The surface of thiamine phosphate synthase from Crocinitomix, an enzyme that joins the two halves of thiamine, poses a mixed chemical problem. At this site a greasy patch of leucine, isoleucine and aromatic side chains lies beside several glutamates and exposed backbone. A binder must cover the first with nonpolar surface and answer the others with charge or hydrogen bonds. The binder here is a 68-residue minibinder that uses two helices.

Target sequence: MLKILFTYPEALPHETGLVNNLMEEDWDFLHVRKPDYSKEEMINFLELIPDYHYKVVLHSHYELIREFDLAGINLNRKGMSGLTTADELTSACDVRELTLIDREVKVYGKKPDLVTYSAHGFSEIQNLNFDTDYVFLSPIFDSISKVGYASAFSDAEILSAFLKGTKVKVIALGGIDNTKIPICKSLGFDGYAMLGDIWRKYFTFVETIQ

Starting binder sequence: RRRRRRRRRREEERRAFMAWFDKALDKVLERRRENGDNEQVRENMDMLARLYRGYFGDPEELEARIRR

Co-folded model of the target and the binder:
Amino acid sequence: MLKILFTYPEALPHETGLVNNLMEEDWDFLHVRKPDYSKEEMINFLELIPDYHYKVVLHSHYELIREFDLAGINLNRKGMSGLTTADELTSACDVRELTLIDREVKVYGKKPDLVTYSAHGFSEIQNLNFDTDYVFLSPIFDSISKVGYASAFSDAEILSAFLKGTKVKVIALGGIDNTKIPICKSLGFDGYAMLGDIWRKYFTFVETIQ
Amino acid sequence: RRRRRRRRRREEERRAFMAWFDKALDKVLERRRENGDNEQVRENMDMLARLYRGYFGDPEELEARIRR
Repeated sequence: MLKILFTYPEALPHETGLVNNLMEEDWDFLHVRKPDYSKEEMINFLELIPDYHYKVVLHSHYELIREFDLAGINLNRKGMSGLTTADELTSACDVRELTLIDREVKVYGKKPDLVTYSAHGFSEIQNLNFDTDYVFLSPIFDSISKVGYASAFSDAEILSAFLKGTKVKVIALGGIDNTKIPICKSLGFDGYAMLGDIWRKYFTFVETIQ
Repeated sequence: RRRRRRRRRREEERRAFMAWFDKALDKVLERRRENGDNEQVRENMDMLARLYRGYFGDPEELEARIRR
């Protein structure tokens, strides 16, 4: 299974130190999702993790993938509205931030090593009009309570049938901790992504020492 | 130019981190003196060790700072 690490969506003090330490382990990719970061804030973040750029997938500021030799980009439904299709291009010199030609997403005319997508339902995955290396399906487990498993995908038989029937690689996201990894494997996920379990501990630590 | 900017950025962050880290370590050690070496103290010490390793990679200096 693919093993994916997410950053925390808000800024945390000295979080790049924890990122560098975590990335010493066998993570396949690091998804850097910082919705409120400016380009300069993202550059500063990337400069503090220099050994891991080849594993980084950006959720914003896609122009940086070439500057830092990053692995690729992640799109969601909102980001798909920024795609320019072949029918919308006016000339061979018309270069846009995100283009879609023959199911291939390009960033400023160049194909990234990875294109990924964040999905919240089966139909989003089934109806994608571009090629992906993998997609997230979220939330899989209840993010409010680790004791309860109330999620949008509560029927395990339906979920497993979808996962085993799709040609797309699907990564479990939402409420994942070490206890969920065997469940994700048995359901037919191609990987799992960790965010809240790892960063909750750091957030608690930061509050404790203030 | 980028290498110079990256080196300067990392050095500035390391200095800021160490000032913050020393304060954080002092607080965790104070709680260990007050409450004993309970699970929360051990988790906080583990977090400090992970952060330090992420910036410097030198465990010997960390051990000296903890023992002070």

On the target, Leu18, Tyr202, Phe205 and Ile209 supply much of the greasy surface, while Glu24, Glu40, Glu47 and Glu67 supply negative charge. Everything below is computed, not measured: structures are predicted, and each mutation is judged by its effect at the modelled interface. Each step changes the parent, the best design so far.

Step 1 makes L51A + G54E, both in binder helix 2. How does the pair rank against the parent?

Prediction: the pair ranks far lower, so the parent stays. In the parent, Leu51 lies against target Gly17, Leu18, Tyr202 and Phe205, and the backbone of Gly54 hydrogen-bonds to Asn20. The mutant complex is not predicted confidently, so its contacts cannot be read. Alanine offers less greasy surface and glutamate adds bulk and charge; either could contribute, and the pair does not separate them.

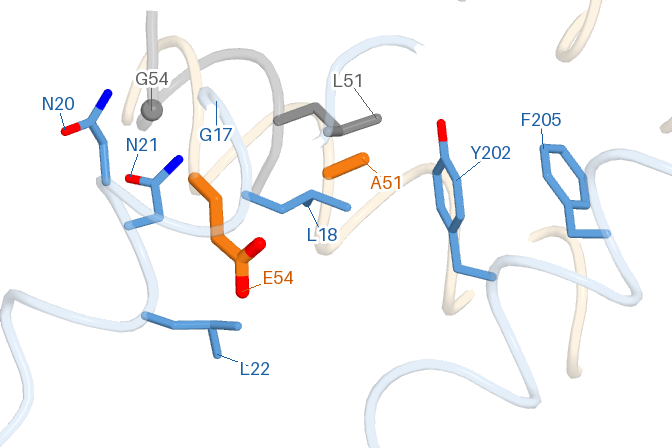
L51A + G54E, with the old side chains in gray, the new ones in orange and target residues including Leu18, Asn20, Tyr202 and Phe205 in blue. Only one of the repeated predictions is pictured each time, with dashes for its possible hydrogen bonds; some don't hold up in repeat predictions, and the text doesn't count them.

Step 2 makes K27R + G54R, one mutation in each helix. Does the calculation favor two arginines here?

Prediction: the pair is strongly disfavored by the calculation, and the parent is kept. Parent Lys27 lies against target Ile209, and its side chain hydrogen-bonds to the backbone of Ile209 and Gln210. Again the mutant gives no reliable placement to inspect. Since K27R preserves the positive charge, the bulk added at Gly54 is a plausible cause, but this remains an inference from a joint change.

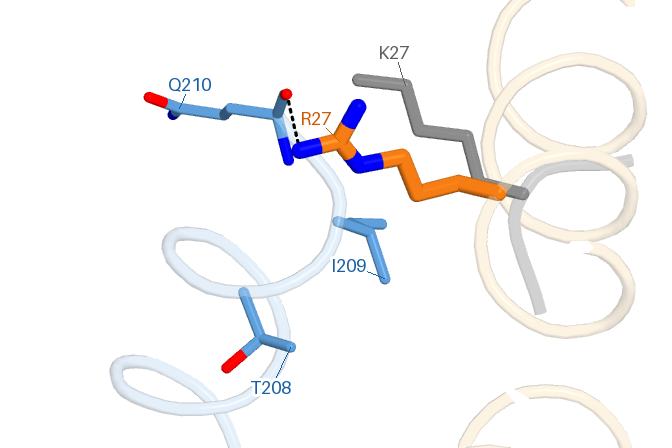
K27R, drawn with target residues Thr208, Ile209 and Gln210.

Step 3 makes E13M + A24E, both in helix 1. What does trading one acid away and adding another do?

Prediction: the pair is computed to be neutral, and the parent stands. Glu13 hydrogen-bonds to target His14 and touches Leu48; Met13 gives up the hydrogen bond but touches Asn44 and Leu48. Residue 24 meets Ile209 before and after. Elsewhere, Tyr55 gains Leu48, while Arg5 loses its salt bridge with Glu40 and Lys27 loses its contact with Ile209. Methionine's nonpolar surface may offset the lost polar contact.

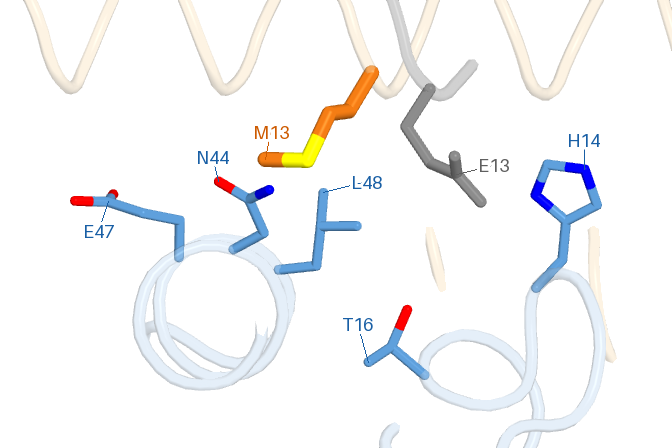
E13M, drawn with target residues including His14, Asn44 and Leu48.

Step 4 makes E13A alone. Is the ranking sensitive to this smaller side chain?

Prediction: E13A ranks level with the parent, which is not replaced. Ala13 still touches target Leu48 but has no hydrogen bond to His14, and binder Arg6 loses its contacts with Glu47 and Phe68. The hydrogen bond from Glu13 therefore seems to add little to the ranking.

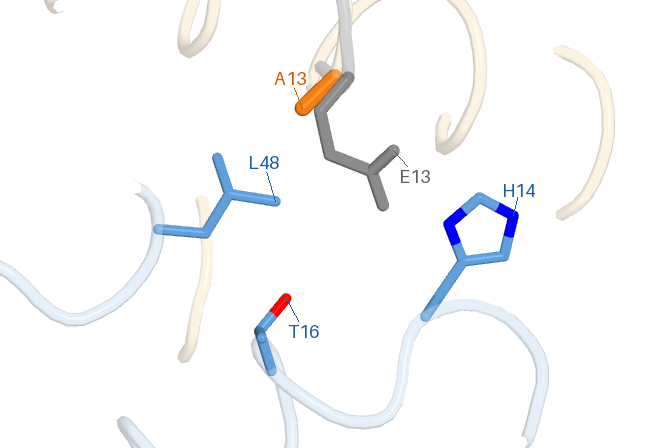
E13A, drawn with target residues His14, Thr16 and Leu48.

Step 5 makes R53K in helix 2. Does one positive side chain substitute for another?

Prediction: R53K is neither favored nor disfavored, and Arg53 remains in the parent. Both side chains form a salt bridge with target Glu24, although lysine lacks arginine's closer contact with it. Arg10 gains contact with Pro50, and Arg2 loses its salt bridge with Glu67. The shared positive charge probably explains the small effect.

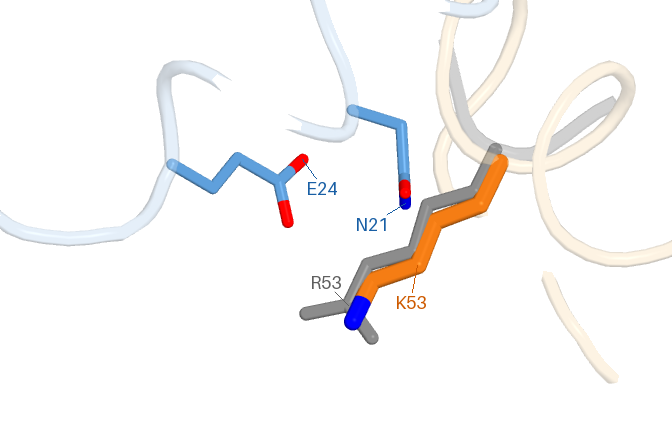
R53K, drawn with target residues Asn21 and Glu24.

Step 6 makes R2T, near the start of helix 1. What is this arginine worth?

Prediction: R2T makes essentially no difference, so the parent is unchanged. Arg2 lies against target Glu67 and forms a salt bridge with it; Thr2 has no lasting contact with the target. That charge pair appears to count for little in the ranking.

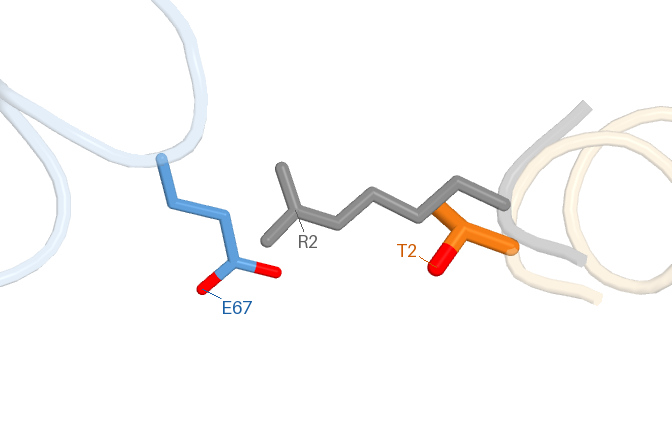
R2T, drawn with target residue Glu67.

Step 7 makes R2A + K27I, both in helix 1. Can two positive charges be removed together?

Prediction: the double mutant is computed to be about equal to the parent, which carries on. Ala2 loses the contact and salt bridge with target Glu67. Ile27 keeps its contact with Ile209 but loses the hydrogen bonds to the backbone of Ile209 and Gln210; Arg5 also loses its salt bridge with Glu40. Nonpolar contact between the two isoleucines may compensate for some of the lost polar contacts.

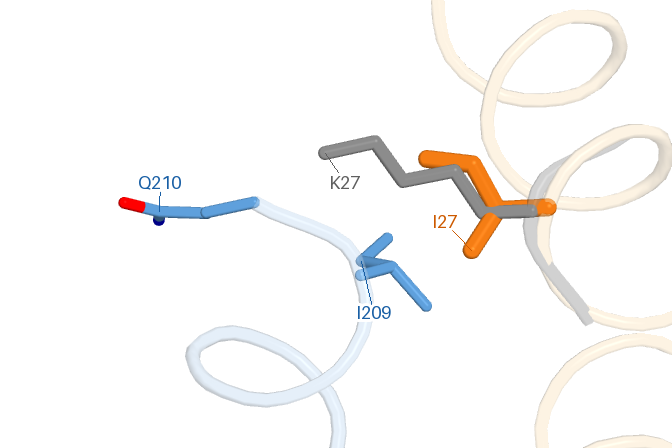
K27I, drawn with target residues Ile209 and Gln210.

Step 8 makes R5Q in helix 1. Does the charge at this position matter?

Prediction: R5Q leaves the ranking about where it was, and the parent keeps Arg5. The arginine forms a salt bridge with target Glu40, while uncharged Gln5 makes no steady contact. This salt bridge, too, seems to contribute little.

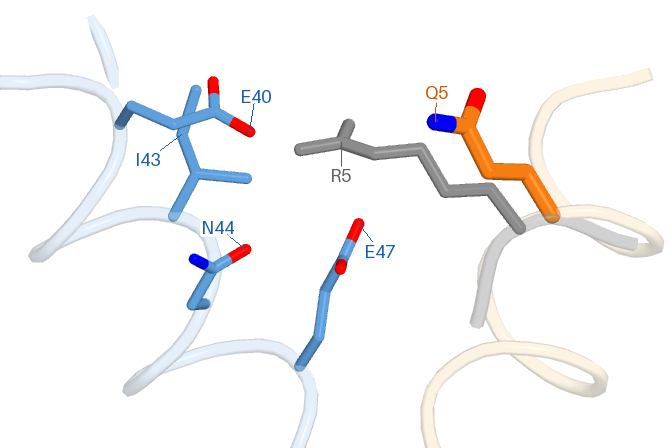
R5Q, drawn with target residues Glu40, Ile43, Asn44 and Glu47.

Step 9 makes R6S, also in helix 1. What follows when a long charged side chain becomes a short polar one?

Prediction: R6S ranks higher, and it is carried forward in a new parent. Arg6 touches target Glu47 and Phe68; Ser6 keeps only Glu47. Nearby, Arg10 gains a side-chain hydrogen bond to the backbone of Glu47 and contact with Pro50, though the Gly54 backbone hydrogen bond to Asn20 is lost. The smaller serine may ease crowding and let Arg10 settle closer.

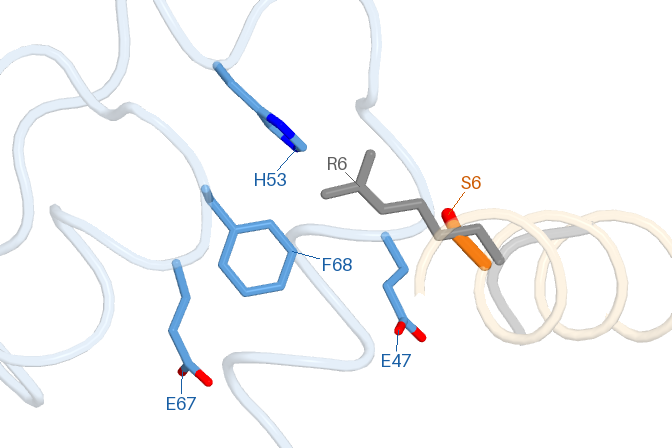
R6S, drawn with target residues Glu47, His53, Glu67 and Phe68.

Step 10 adds R10M + Q40R, in helix 1 and helix 2 respectively. How does this pair compare with the R6S parent?

Prediction: the pair is favored by the calculation, and both mutations join R6S in the parent. Met10 keeps Arg10's contacts with target Leu48 and Pro50 but loses the hydrogen bond to the backbone of Glu47. Residue 40 only grazes Thr204 and Thr208 in either form. The Gly54 backbone hydrogen bond to Asn20 returns, and Tyr55 gains contact with Thr16. Methionine suits nonpolar Leu48 and Pro50, but the benefit cannot be assigned to either mutation alone.

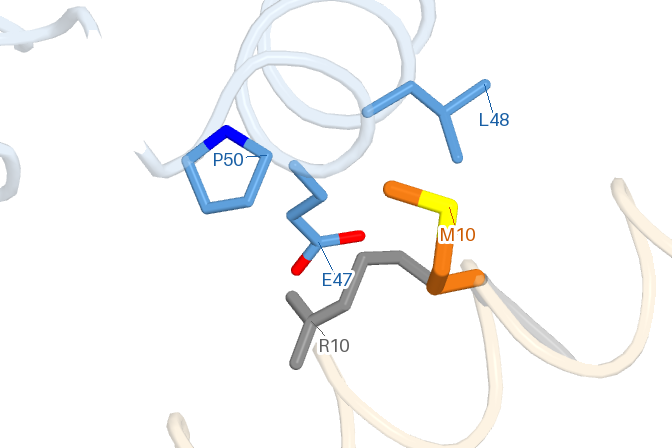
R10M, drawn with target residues Glu47, Leu48 and Pro50.

Step 11 tries R53K again, now on the changed parent. Does the new background alter the answer?

Prediction: R53K is computed to be neutral here, and the parent retains Arg53. Both residues make only marginal contact with target Asn21 and Glu24. With the charge unchanged and the contact slight, a small effect is unsurprising.

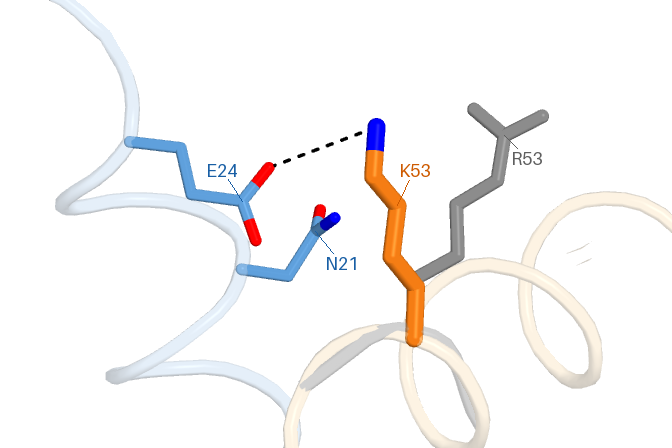
R53K on the later parent, drawn with target residues Asn21 and Glu24.

Step 12 makes R2P. Can proline stand near the start of this helix?

Prediction: R2P ranks on a par with the parent, which is left as it is. Arg2 now lies against target Glu67 and hydrogen-bonds to its backbone, whereas Pro2 makes no steady contact. Arg53 gains a salt bridge with Glu24, which may offset part of the loss.

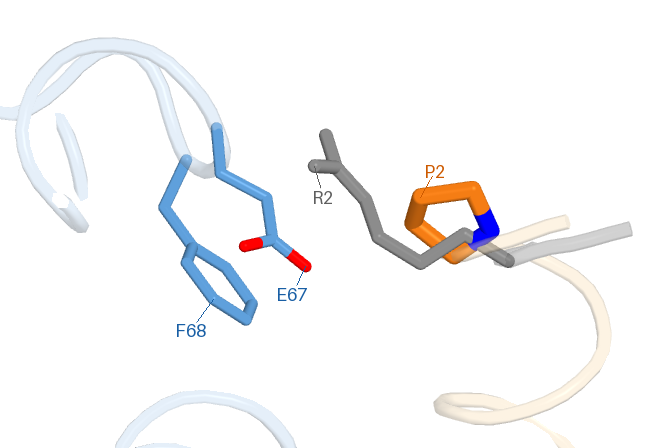
R2P, drawn with target residues Glu67 and Phe68.

Step 13 makes P59T, in the loop after helix 2. Can a residue this far from the target affect the ranking?

Prediction: P59T is computed to be favorable, and Thr59 enters the parent alongside R6S, R10M and Q40R. Neither Pro59 nor Thr59 steadily touches the target, and no other contact changes. The contacts therefore do not explain the gain.

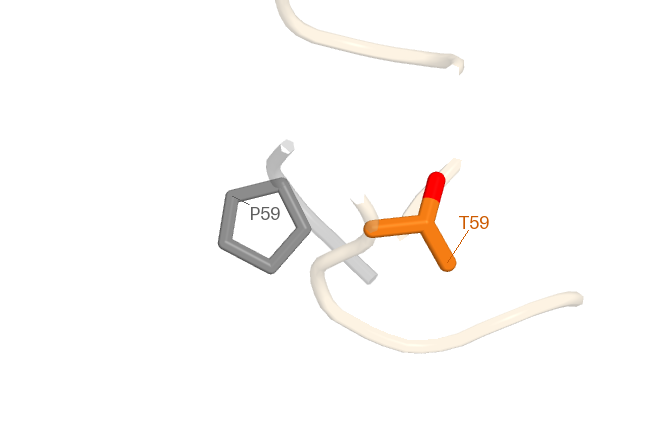
P59T, with no target residue close enough to be drawn.

Step 14 makes Y55W in helix 2. Is one large aromatic side chain as good as another here?

Prediction: Y55W is strongly disfavored by the calculation, so the parent keeps Tyr55. The tyrosine lies against target His14, Thr16 and Gly17, and its side chain hydrogen-bonds to Thr16 and to the backbone of His14 and Gly17. Trp55 keeps none of this. Met10 also loses Pro50, Arg50 loses its salt bridge with Glu25, and the Gly54 backbone hydrogen bond to Asn20 disappears; a new one from the Arg50 backbone to Asn21 does not make up for them. Tryptophan is bulkier and lacks tyrosine's hydroxyl, which likely makes it a poor replacement.

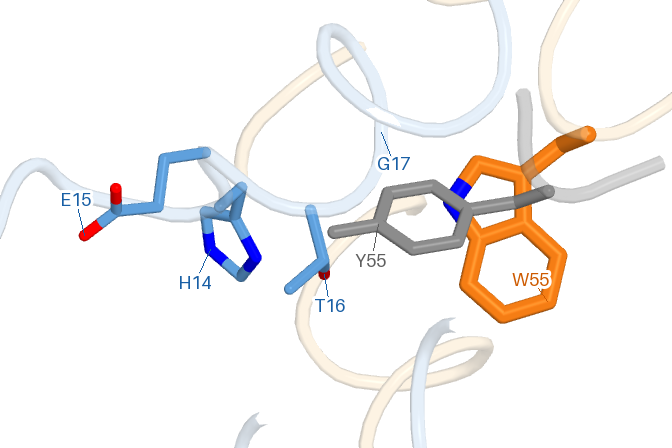
Y55W, drawn with target residues His14, Glu15, Thr16 and Gly17.

Step 15 makes L51I in helix 2. Does the shape of this greasy side chain matter?

Prediction: L51I is computed to be neither better nor worse, and Leu51 stays. Ile51 keeps target Gly17, Leu18 and Tyr202 but loses Phe205, while Ser6 gains a side-chain hydrogen bond to the backbone of Glu47. Isoleucine is similar in size and equally nonpolar, which may be why the exchange is tolerated.

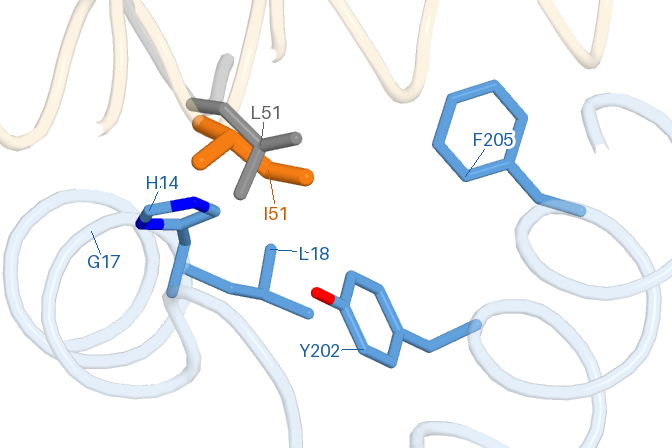
L51I, drawn with target residues including Leu18, Tyr202 and Phe205.

The best design overall is the parent from step 13, carrying R6S + R10M + Q40R + P59T. It ranks far higher than the starting design, and its modelled interface is confident.

Final binder sequence: RRRRRSRRRMEEERRAFMAWFDKALDKVLERRRENGDNERVRENMDMLARLYRGYFGDTEELEARIRR

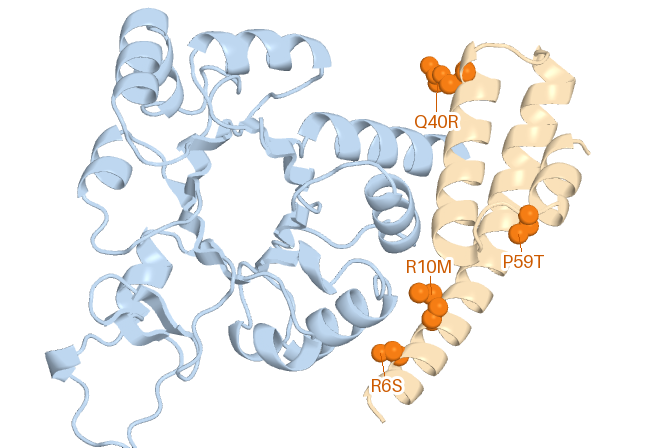
The whole final complex, with the target in pale blue, the binder in pale orange and the side chains that differ from the start as orange spheres.

What does this target want from a binder? The predictions favor a nonpolar core: Trp20, Met47, Leu48 and Leu51 cover target Leu18, Tyr202, Phe205 and Ile209. Of these, only position 51 is tested; it accepts isoleucine, while alanine appears only in a failing pair. Position 55 wants tyrosine, which combines aromatic surface with hydrogen bonds near His14, Thr16 and Gly17; tryptophan is best avoided.

Position 54 is safest as glycine, since both pairs that place a large charged residue there rank far lower, though neither isolates it. Position 6 favors small, polar serine over arginine. Position 10 appears to suit methionine against Leu48 and Pro50, with the doubt that Q40R arrives with it.

Around the edge, the predictions are forgiving. Positions 2, 5 and 13 tolerate losing their charge, and position 53 accepts either arginine or lysine. Lys27 can become isoleucine, at least alongside R2A. Extra salt bridges to the glutamates are therefore a weaker priority than the greasy core and a well-seated Tyr55. The gain from P59T is a reminder that contacts alone do not account for every predicted improvement.